Client: My target is a glyoxalase-like domain-containing protein from Hyphomicrobiales: MEGWLIAFETAPTGNPLFWAVHVVDETAAVIAAAAAAGLDADTPVLSGPNRTSSIESFGPGPGEVAFVGDIGMPG

My starting nanobody is: QWQLVESGGGLVQAGGSLRLSCTASGFPVRDYLIGWYRQTAGNEREWVAFIVTDESTFYADSVKGRFTISRDNAKNTVYLQMNSLKPEDTAVYYCAAQKIRRKGEPIGPSYWGQGTPVTVSS

Computed backbone of the complex, before any changes:
């Protein structure tokens, strides 16, 4: 099972938001994750997109995106 | 009851290395998004590194190539190997965890350790 884990930084600084995308193409994955996050398609990804063989564990069906988590600021 | 306990901090010379450990109890680390943050006096905590799967790790630009995050699921522990340390790496380092959300699940709470101080002297 092939997919991508993608992280974007929250504005104005800091905490990454993590997304799982069930597509093969890296560029398509970044575009889909940015759209789901409400971000411009050219928003820089953190650490670059990470391919994963475990996309089923995150639950998006083919072509879909799922939010994975965001470890918020300490309460 | 869940718990995260950091260890491995201390005083080290610039150019040196330290390995931080974050050991979880009450939940398996493999099911959690685990990250390291650091905080200097008078500043907000900043992220350092995250692990989602053994294949999927993320690093802040300031630590790329010097720090490596990893996990040992059998020991329920996440590590931060810090090499080529610089004085600007001086901070309190915190481990944090959030259950990996699967599609259809609610967003879970985040858990934090108490922190382990690291001082890098020049």
């Amino acid at each position: 099972m092939e997919g991508w884990l993608i992280a974007f930084e929250t504005a104005p600084t800091g905490n990454p938001l993590f997304w799982a995308v069930h597509v093969v193409d890296e560029t398509a994955a970044v575009i889909a994750a940015a759209a789901a996050a409400g971000l411009d398609a050219d928003t820089p990804v953190l650490s670059g997109p990470n391919r994963t063989s475990s996309i089923e564990s995150f639950g998006p069906g083919p072509g879909e995106v799922a939010f994975v988590g965001d470890i918020g600021m300490p309460g | 009851q869940w718990q995260l306990v950091e260890s491995g901090g201390g005083l080290v010379q610039a150019g040196g290395s330290l390995r931080l450990s974050c050991t979880a109890s009450g939940f398996p680390v493999r099911d959690y998004l685990i990250g390291w943050y650091r905080q200097t006096a008078g500043n907000e905590r900043e992220w350092v590194a995250f692990i989602v799967t053994d294949e999927s790790t993320f690093y802040a630009d300031s630590v790329k190539g010097r720090f490596t995050i990893s996990r040992d699921n059998a020991k329920n522990t996440v590590y931060l190997q810090m090499n080529s340390l610089k004085p600007e790496d001086t901070a309190v380092y915190y481990c944090a965890a959030q259950k990996i959300r699967r599609k259809g699940e609610p967003i879970g709470p985040s858990y934090w350790g108490q922190g382990t101080p690291v001082t890098v002297s020049s």

How does it sit?

Consultant: The structures, and the binding verdicts drawn from them, are computed rather than measured. Numbering is sequential along each chain, not by an antibody scheme.

The binder's Leu33, Tyr37, Phe50, Ala96 and Gln98 surround target Ile71. In the CDR2 loop, binder Phe58 lies against target Leu5, Ala7, Phe18, Ser47 and Asn50. In CDR3, Ile100 and Arg102 touch the target's own Phe58, Arg101 pairs backbones with target Val68, and Lys103 forms a salt bridge with target Glu64.

Client: Would swapping the binder's phenylalanine 50 to methionine, glutamine 98 to tyrosine and isoleucine 107 to tyrosine hurt how it sticks?

Consultant: Yes, it's predicted to hurt badly, leaving no reliable pose. Losing Gln98's hydrogen bonds to target Asp70 and Ile71 may matter, but the swaps can't be separated. The start remains our baseline, the design each mutant is built on and compared with.

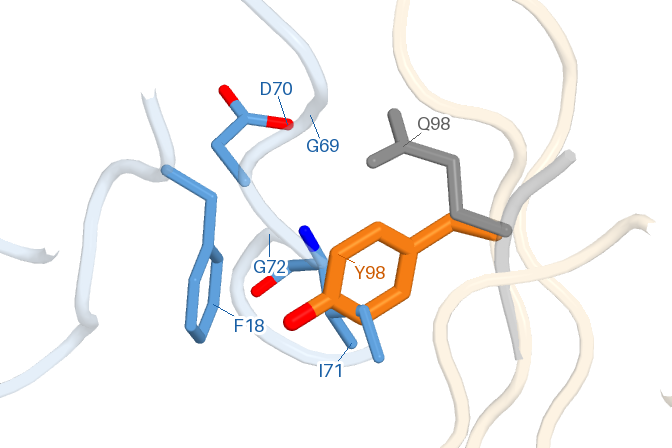
Glutamine 98 to tyrosine, overlaid on the baseline pose near target Asp70 and Ile71, with the old side chain gray, the new orange and the target blue. Each close-up shows one of several predicted models, with close polar atoms joined by dashes; only those that persist from model to model count as bonds in the text.

Client: Could serine 56 to glycine, phenylalanine 58 to lysine and arginine 101 to proline weaken the interaction?

Consultant: Yes, they likely weaken it greatly, and no convincing complex emerges. Possibly lysine suits the greasy patch around target Leu5 poorly, while proline lacks the backbone hydrogen to donate to target Val68.

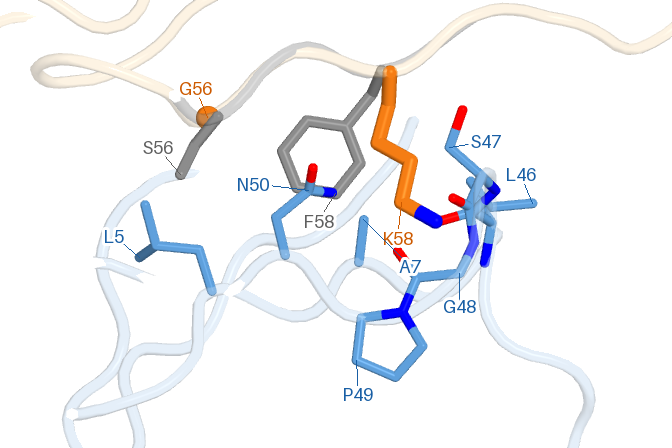
Phenylalanine 58 to lysine and serine 56 to glycine, overlaid near target Leu5 and Asn50.

Client: I'm tempted to drop glycine 35 to glutamate from the panel. Would I miss a better binder?

Consultant: No, drop it; predicted binding declines sharply. Gly35 only grazes target Ile71. The mutant's placement is uncertain, but glutamate probably crowds a charge against that hydrophobic residue.

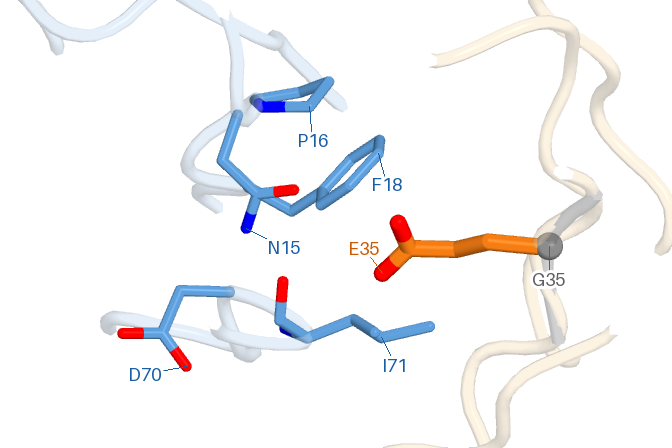
Glycine 35 to glutamate, overlaid near target Phe18 and Ile71.

Client: Would isoleucine 100 to arginine hurt binding?

Consultant: Yes, it's expected to hurt a great deal. Ile100 rests on target Phe58, and a long, charged side chain may replace that contact poorly, though there is no dependable pose to confirm it.

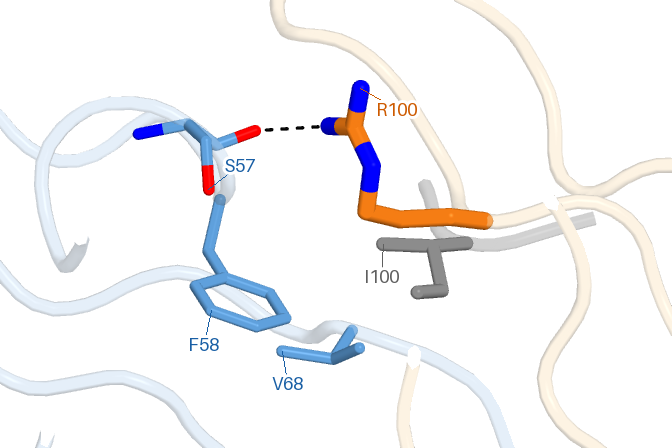
Isoleucine 100 to arginine beside target Ser57, Phe58 and Val68.

Client: Could phenylalanine 50 to valine weaken the interaction?

Consultant: Unlikely; it's predicted to strengthen it, so this mutant becomes the baseline. Valine keeps target Phe18 and Ile71 but gives up Pro16, while binder Leu33 shifts from target Phe18 to Val68. Perhaps a smaller hydrophobic side chain lets the surfaces settle together better.

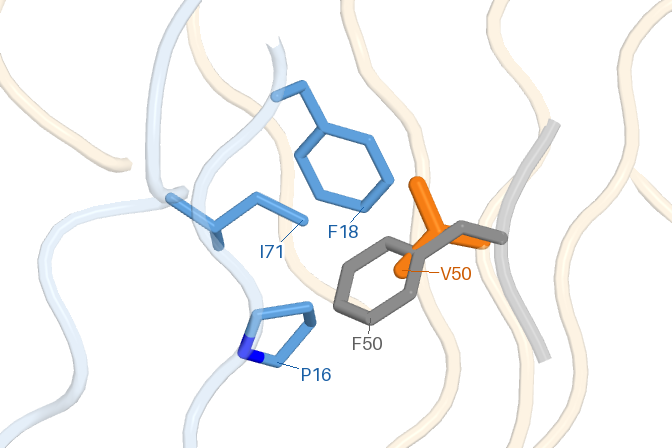
Phenylalanine 50 to valine beside target Pro16, Phe18 and Ile71.

Client: Would dropping isoleucine 100 to proline mean missing a better binder?

Consultant: No, modelled binding declines. Proline still touches target Phe58, but binder Arg102 loses its contact with that residue and Lys103 loses its backbone hydrogen bond to it. Proline's rigidity may be reshaping the loop.

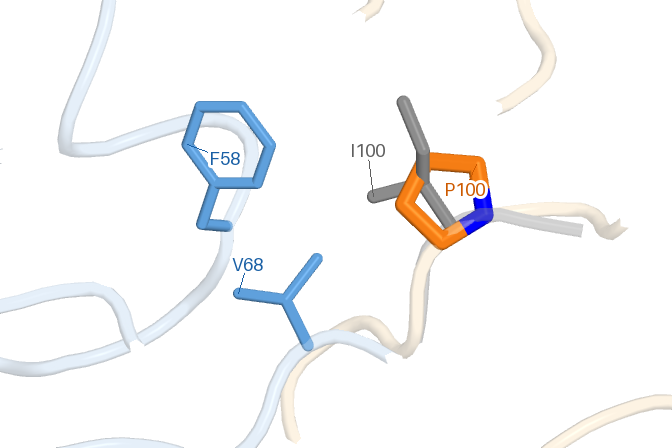
Isoleucine 100 to proline beside target Phe58 and Val68.

Client: Would isoleucine 34 to histidine hurt how it sticks?

Consultant: No, the prediction shows no real effect, so the baseline stays. Either side chain at this CDR1 position only brushes target Ile71, which suggests it contributes little directly.

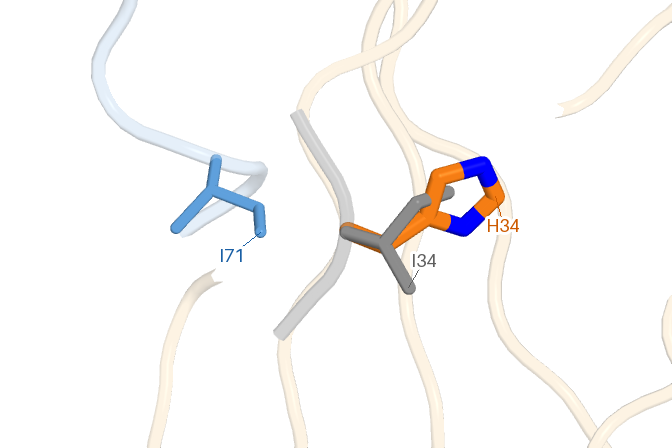
Isoleucine 34 to histidine near target Ile71.

Client: Could leucine 33 to tyrosine weaken the interaction?

Consultant: Yes, a large loss is predicted, with no trustworthy pose. Leu33 fits against target Val68, Gly69 and Ile71, where a longer, rigid ring may not have room.

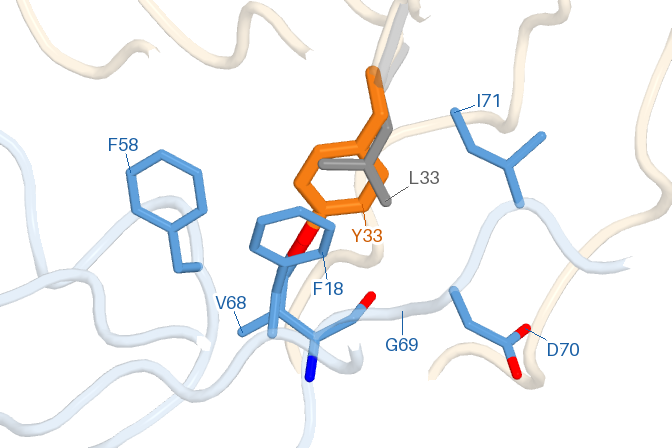
Leucine 33 to tyrosine beside target Val68, Gly69 and Ile71.

Client: If I skip alanine 96 to tryptophan, do I miss a better binder?

Consultant: No, skip it; expected binding falls steeply, and the binder finds no clear seat. Ala96, at the base of CDR3, touches target Ile71, and tryptophan probably overfills that space.

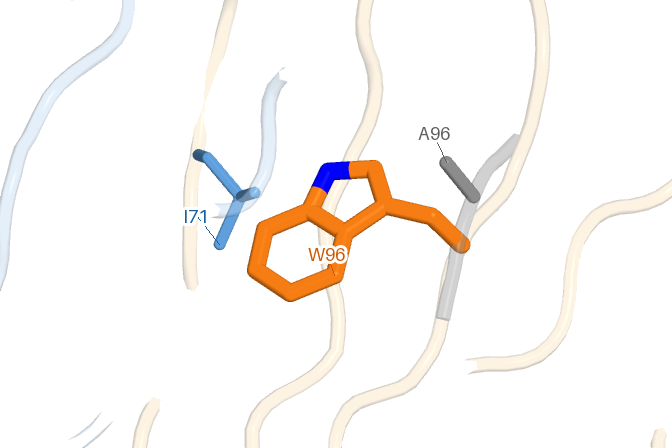
Alanine 96 to tryptophan beside target Ile71.

Client: Would phenylalanine 58 to serine, glutamine 98 to leucine and isoleucine 100 to leucine hurt?

Consultant: Yes, they're predicted to hurt severely. Serine hydrogen-bonds to target Ser47 but abandons the rest of the ring's patch. Leu98 still touches target Asp70 and Ile71, without the hydrogen bonds. Leu100 gains contact with target Leu5, Phe18 and Val68, apparently too little compensation.

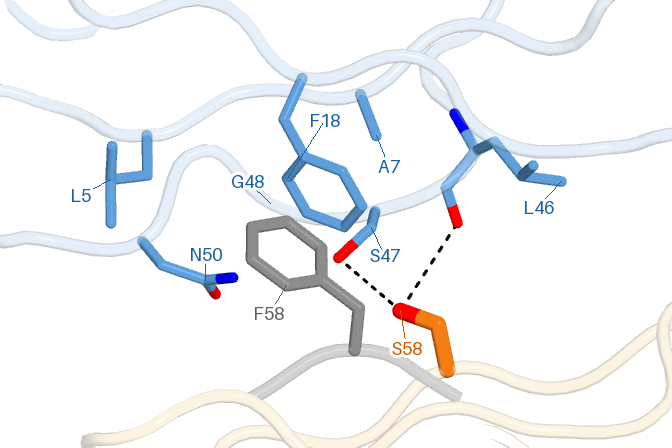
Phenylalanine 58 to serine beside target Leu5, Phe18 and Ser47.

Client: Could phenylalanine 58 to glutamate alone weaken the interaction?

Consultant: Yes, it's computed to weaken it greatly, with no credible pose. This swap isolates the position, suggesting that target Leu5, Ala7 and Phe18 need hydrophobic cover that a carboxylate can't supply.

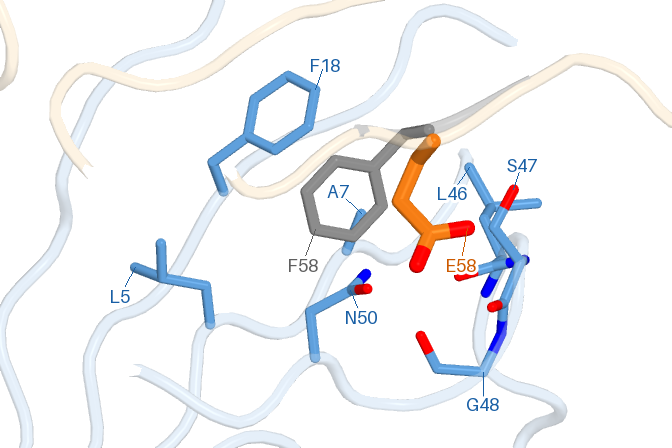
Phenylalanine 58 to glutamate, overlaid near target Leu5, Ala7 and Phe18.

Client: Suppose I drop the mutant with glycine 35 to arginine, serine 56 to leucine and arginine 102 to threonine. Do I miss a better binder?

Consultant: No, predicted binding is far poorer and the placement unresolved. Arg35 may crowd target Ile71, as suspected for glutamate, and threonine may not reach the backbone of target Glu56 and Ser57 as Arg102 does. No single swap can be blamed.

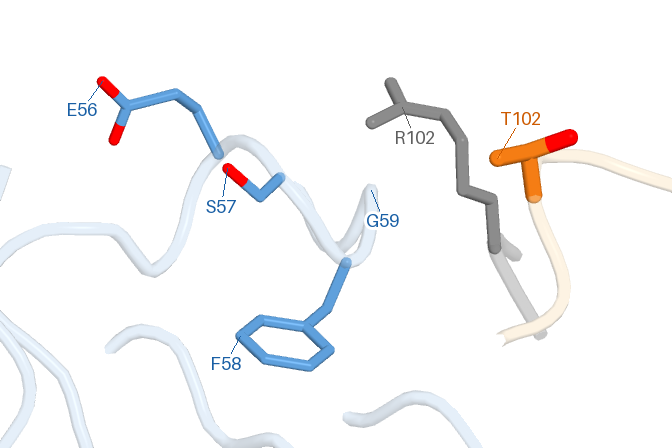
Arginine 102 to threonine, overlaid near target Glu56, Ser57 and Phe58.

Client: Would arginine 102 to tyrosine hurt binding?

Consultant: Yes, it's predicted to hurt. Tyrosine stays against target Ser57 and Phe58 but lacks arginine's hydrogen bonds to the target backbone. Binder Arg101 also lets go of target Phe67.

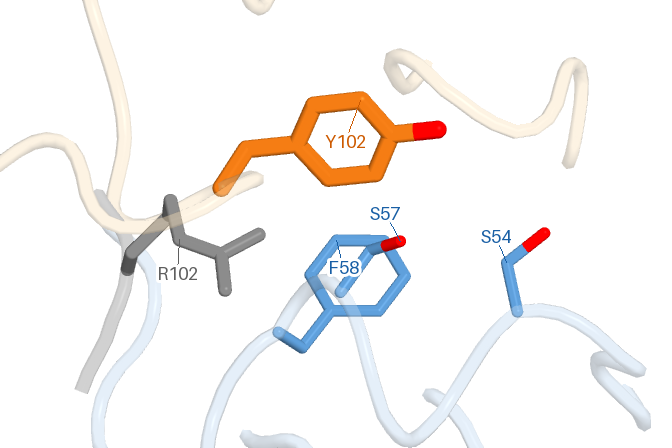
Arginine 102 to tyrosine near target Ser57 and Phe58, with the baseline overlaid on the mutant's pose.

Client: Could phenylalanine 58 to serine, arginine 101 to tyrosine and arginine 102 to leucine weaken the interaction?

Consultant: Yes, a major weakening is expected, with no settled pose. The mutant removes both the ring covering target Leu5 and the arginines that hydrogen-bond to the target backbone, and any of these losses could contribute.

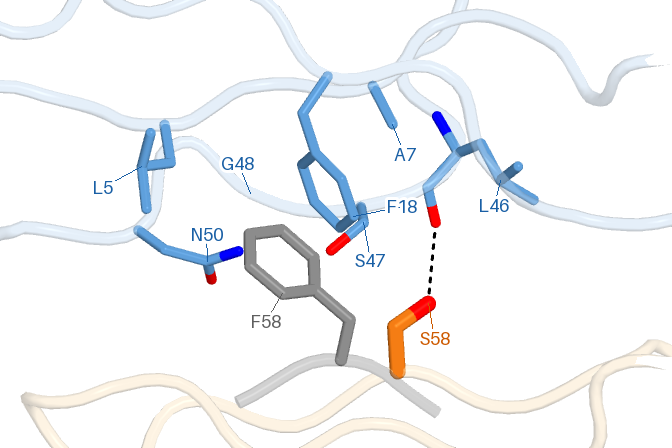
Phenylalanine 58 to serine near target Leu5, Ala7 and Asn50.

Client: Would I miss a better binder by dropping the combination of valine 50 to phenylalanine, serine 56 to alanine and isoleucine 100 to proline?

Consultant: No, computed binding declines. Phe50 regains target Pro16, and Ala56 keeps target Leu5 and Asn50, but binder Lys103 loses its backbone bond to target Phe58. That fits the single swaps at binder positions 50 and 100; alanine's share is unknown.

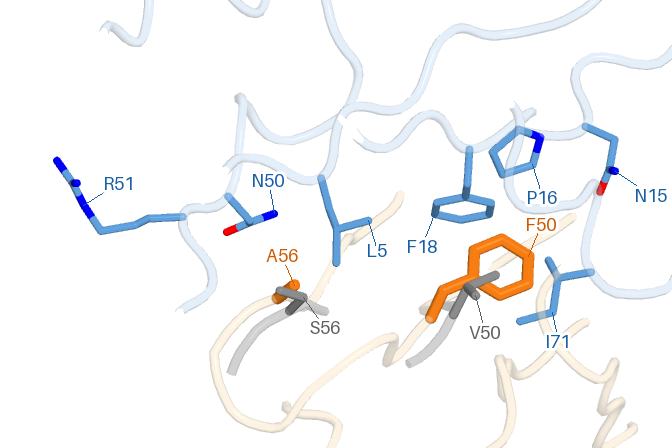
Valine 50 to phenylalanine and serine 56 to alanine beside target Leu5, Pro16 and Phe18.

Client: Would valine 50 to phenylalanine, isoleucine 100 to arginine and lysine 103 to isoleucine hurt?

Consultant: Yes, they're predicted to hurt heavily. Arg100 hydrogen-bonds to the backbone of target Ser57, but binder Arg102 loses its bonds there, and Ile103 can't form the salt bridge to target Glu64. Phe50 and Arg100 are each already disfavored, so the bridge's own worth is unclear.

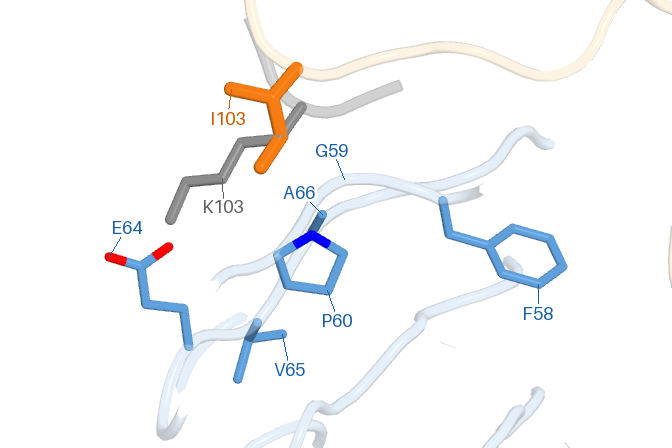
Lysine 103 to isoleucine beside target Gly59, Glu64 and Ala66.

Client: Could tyrosine 59 to isoleucine, isoleucine 100 to proline and arginine 102 to tyrosine weaken the interaction?

Consultant: Unlikely; they're predicted to strengthen it, and all three join the baseline. Ile59 keeps the backbone hydrogen bond to target Ser47, Pro100 stays on target Phe58, and Tyr102 spreads across target Ser57, Phe58 and Gly59. Pro100 and Tyr102 each fare worse alone, so they may suit each other, or Ile59 may outweigh them. The contacts don't settle which.

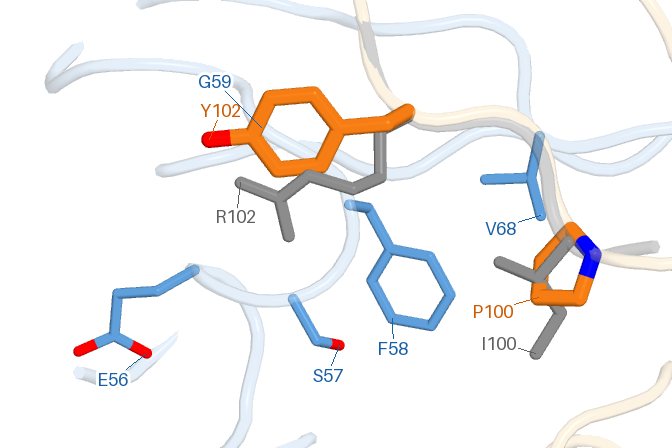
Arginine 102 to tyrosine and isoleucine 100 to proline beside target Ser57, Phe58 and Gly59.

Client: I'm tempted to drop isoleucine 107 to valine. Would I miss a better binder?

Consultant: No, drop it; predicted binding declines. Valine keeps target Phe67 and adds Gly69, but CDR3 seems to rearrange: binder Arg101 moves onto target Phe58 while Pro100 and Tyr102 leave it.

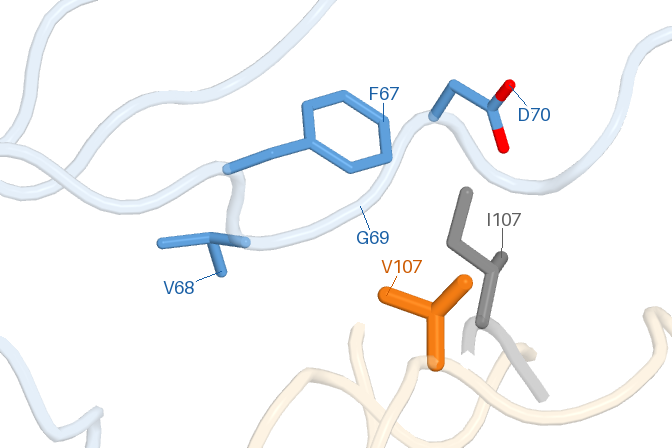
Isoleucine 107 to valine beside target Phe67 and Gly69.

Client: Would glutamine 98 to tyrosine, proline 100 to tyrosine and arginine 101 to tryptophan hurt?

Consultant: Yes, they're expected to hurt badly, and the binder can't be placed with confidence. The bulky rings may disrupt CDR3's hydrogen bonds along target Phe67 to Ile71, though their separate effects are unknown.

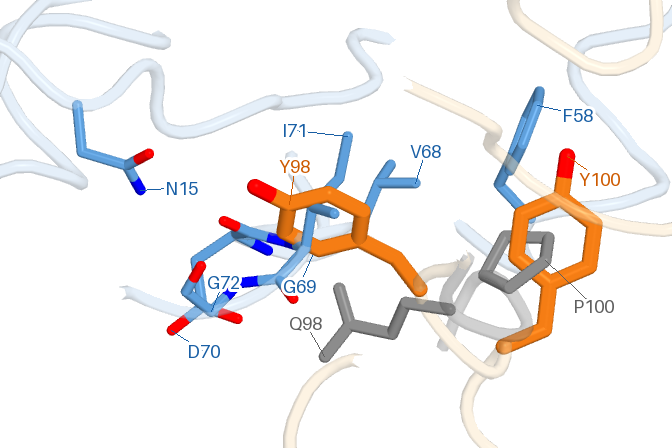
Glutamine 98 to tyrosine and proline 100 to tyrosine, overlaid near target Phe58, Asp70 and Ile71.

Client: Which design is best overall?

Consultant: The one carrying phenylalanine 50 to valine, tyrosine 59 to isoleucine, isoleucine 100 to proline and arginine 102 to tyrosine. Its interface is confidently modelled, and it's predicted to bind far better than the start: QWQLVESGGGLVQAGGSLRLSCTASGFPVRDYLIGWYRQTAGNEREWVAVIVTDESTFIADSVKGRFTISRDNAKNTVYLQMNSLKPEDTAVYYCAAQKPRYKGEPIGPSYWGQGTPVTVSS

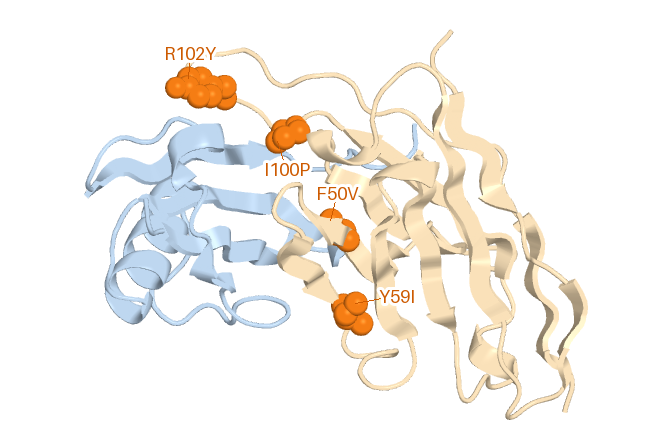
The final complex, with the target pale blue, the binder pale orange and the changed side chains as orange spheres.

Client: So what does this target want from a binder?

Consultant: The predictions favor keeping the binder's aromatic Phe58 over target Leu5, Ala7 and Phe18. Around target Ile71, they favor the binder's modestly sized Leu33, Gly35, Val50 and Ala96, with Gln98 supplying hydrogen bonds. Further along CDR3, they favor Arg101 and Ile107 against target Phe67, and a positive Lys103 near target Glu64, although Gln98, Arg101 and Lys103 are never changed alone. Binder Pro100 and Tyr102 suit the helix at target Phe58 when taken together with binder Ile59.

They argue against extra bulk or charge around target Ile71, charged or small polar residues at binder position 58, arginine at 100, and adopting Pro100 or Tyr102 singly.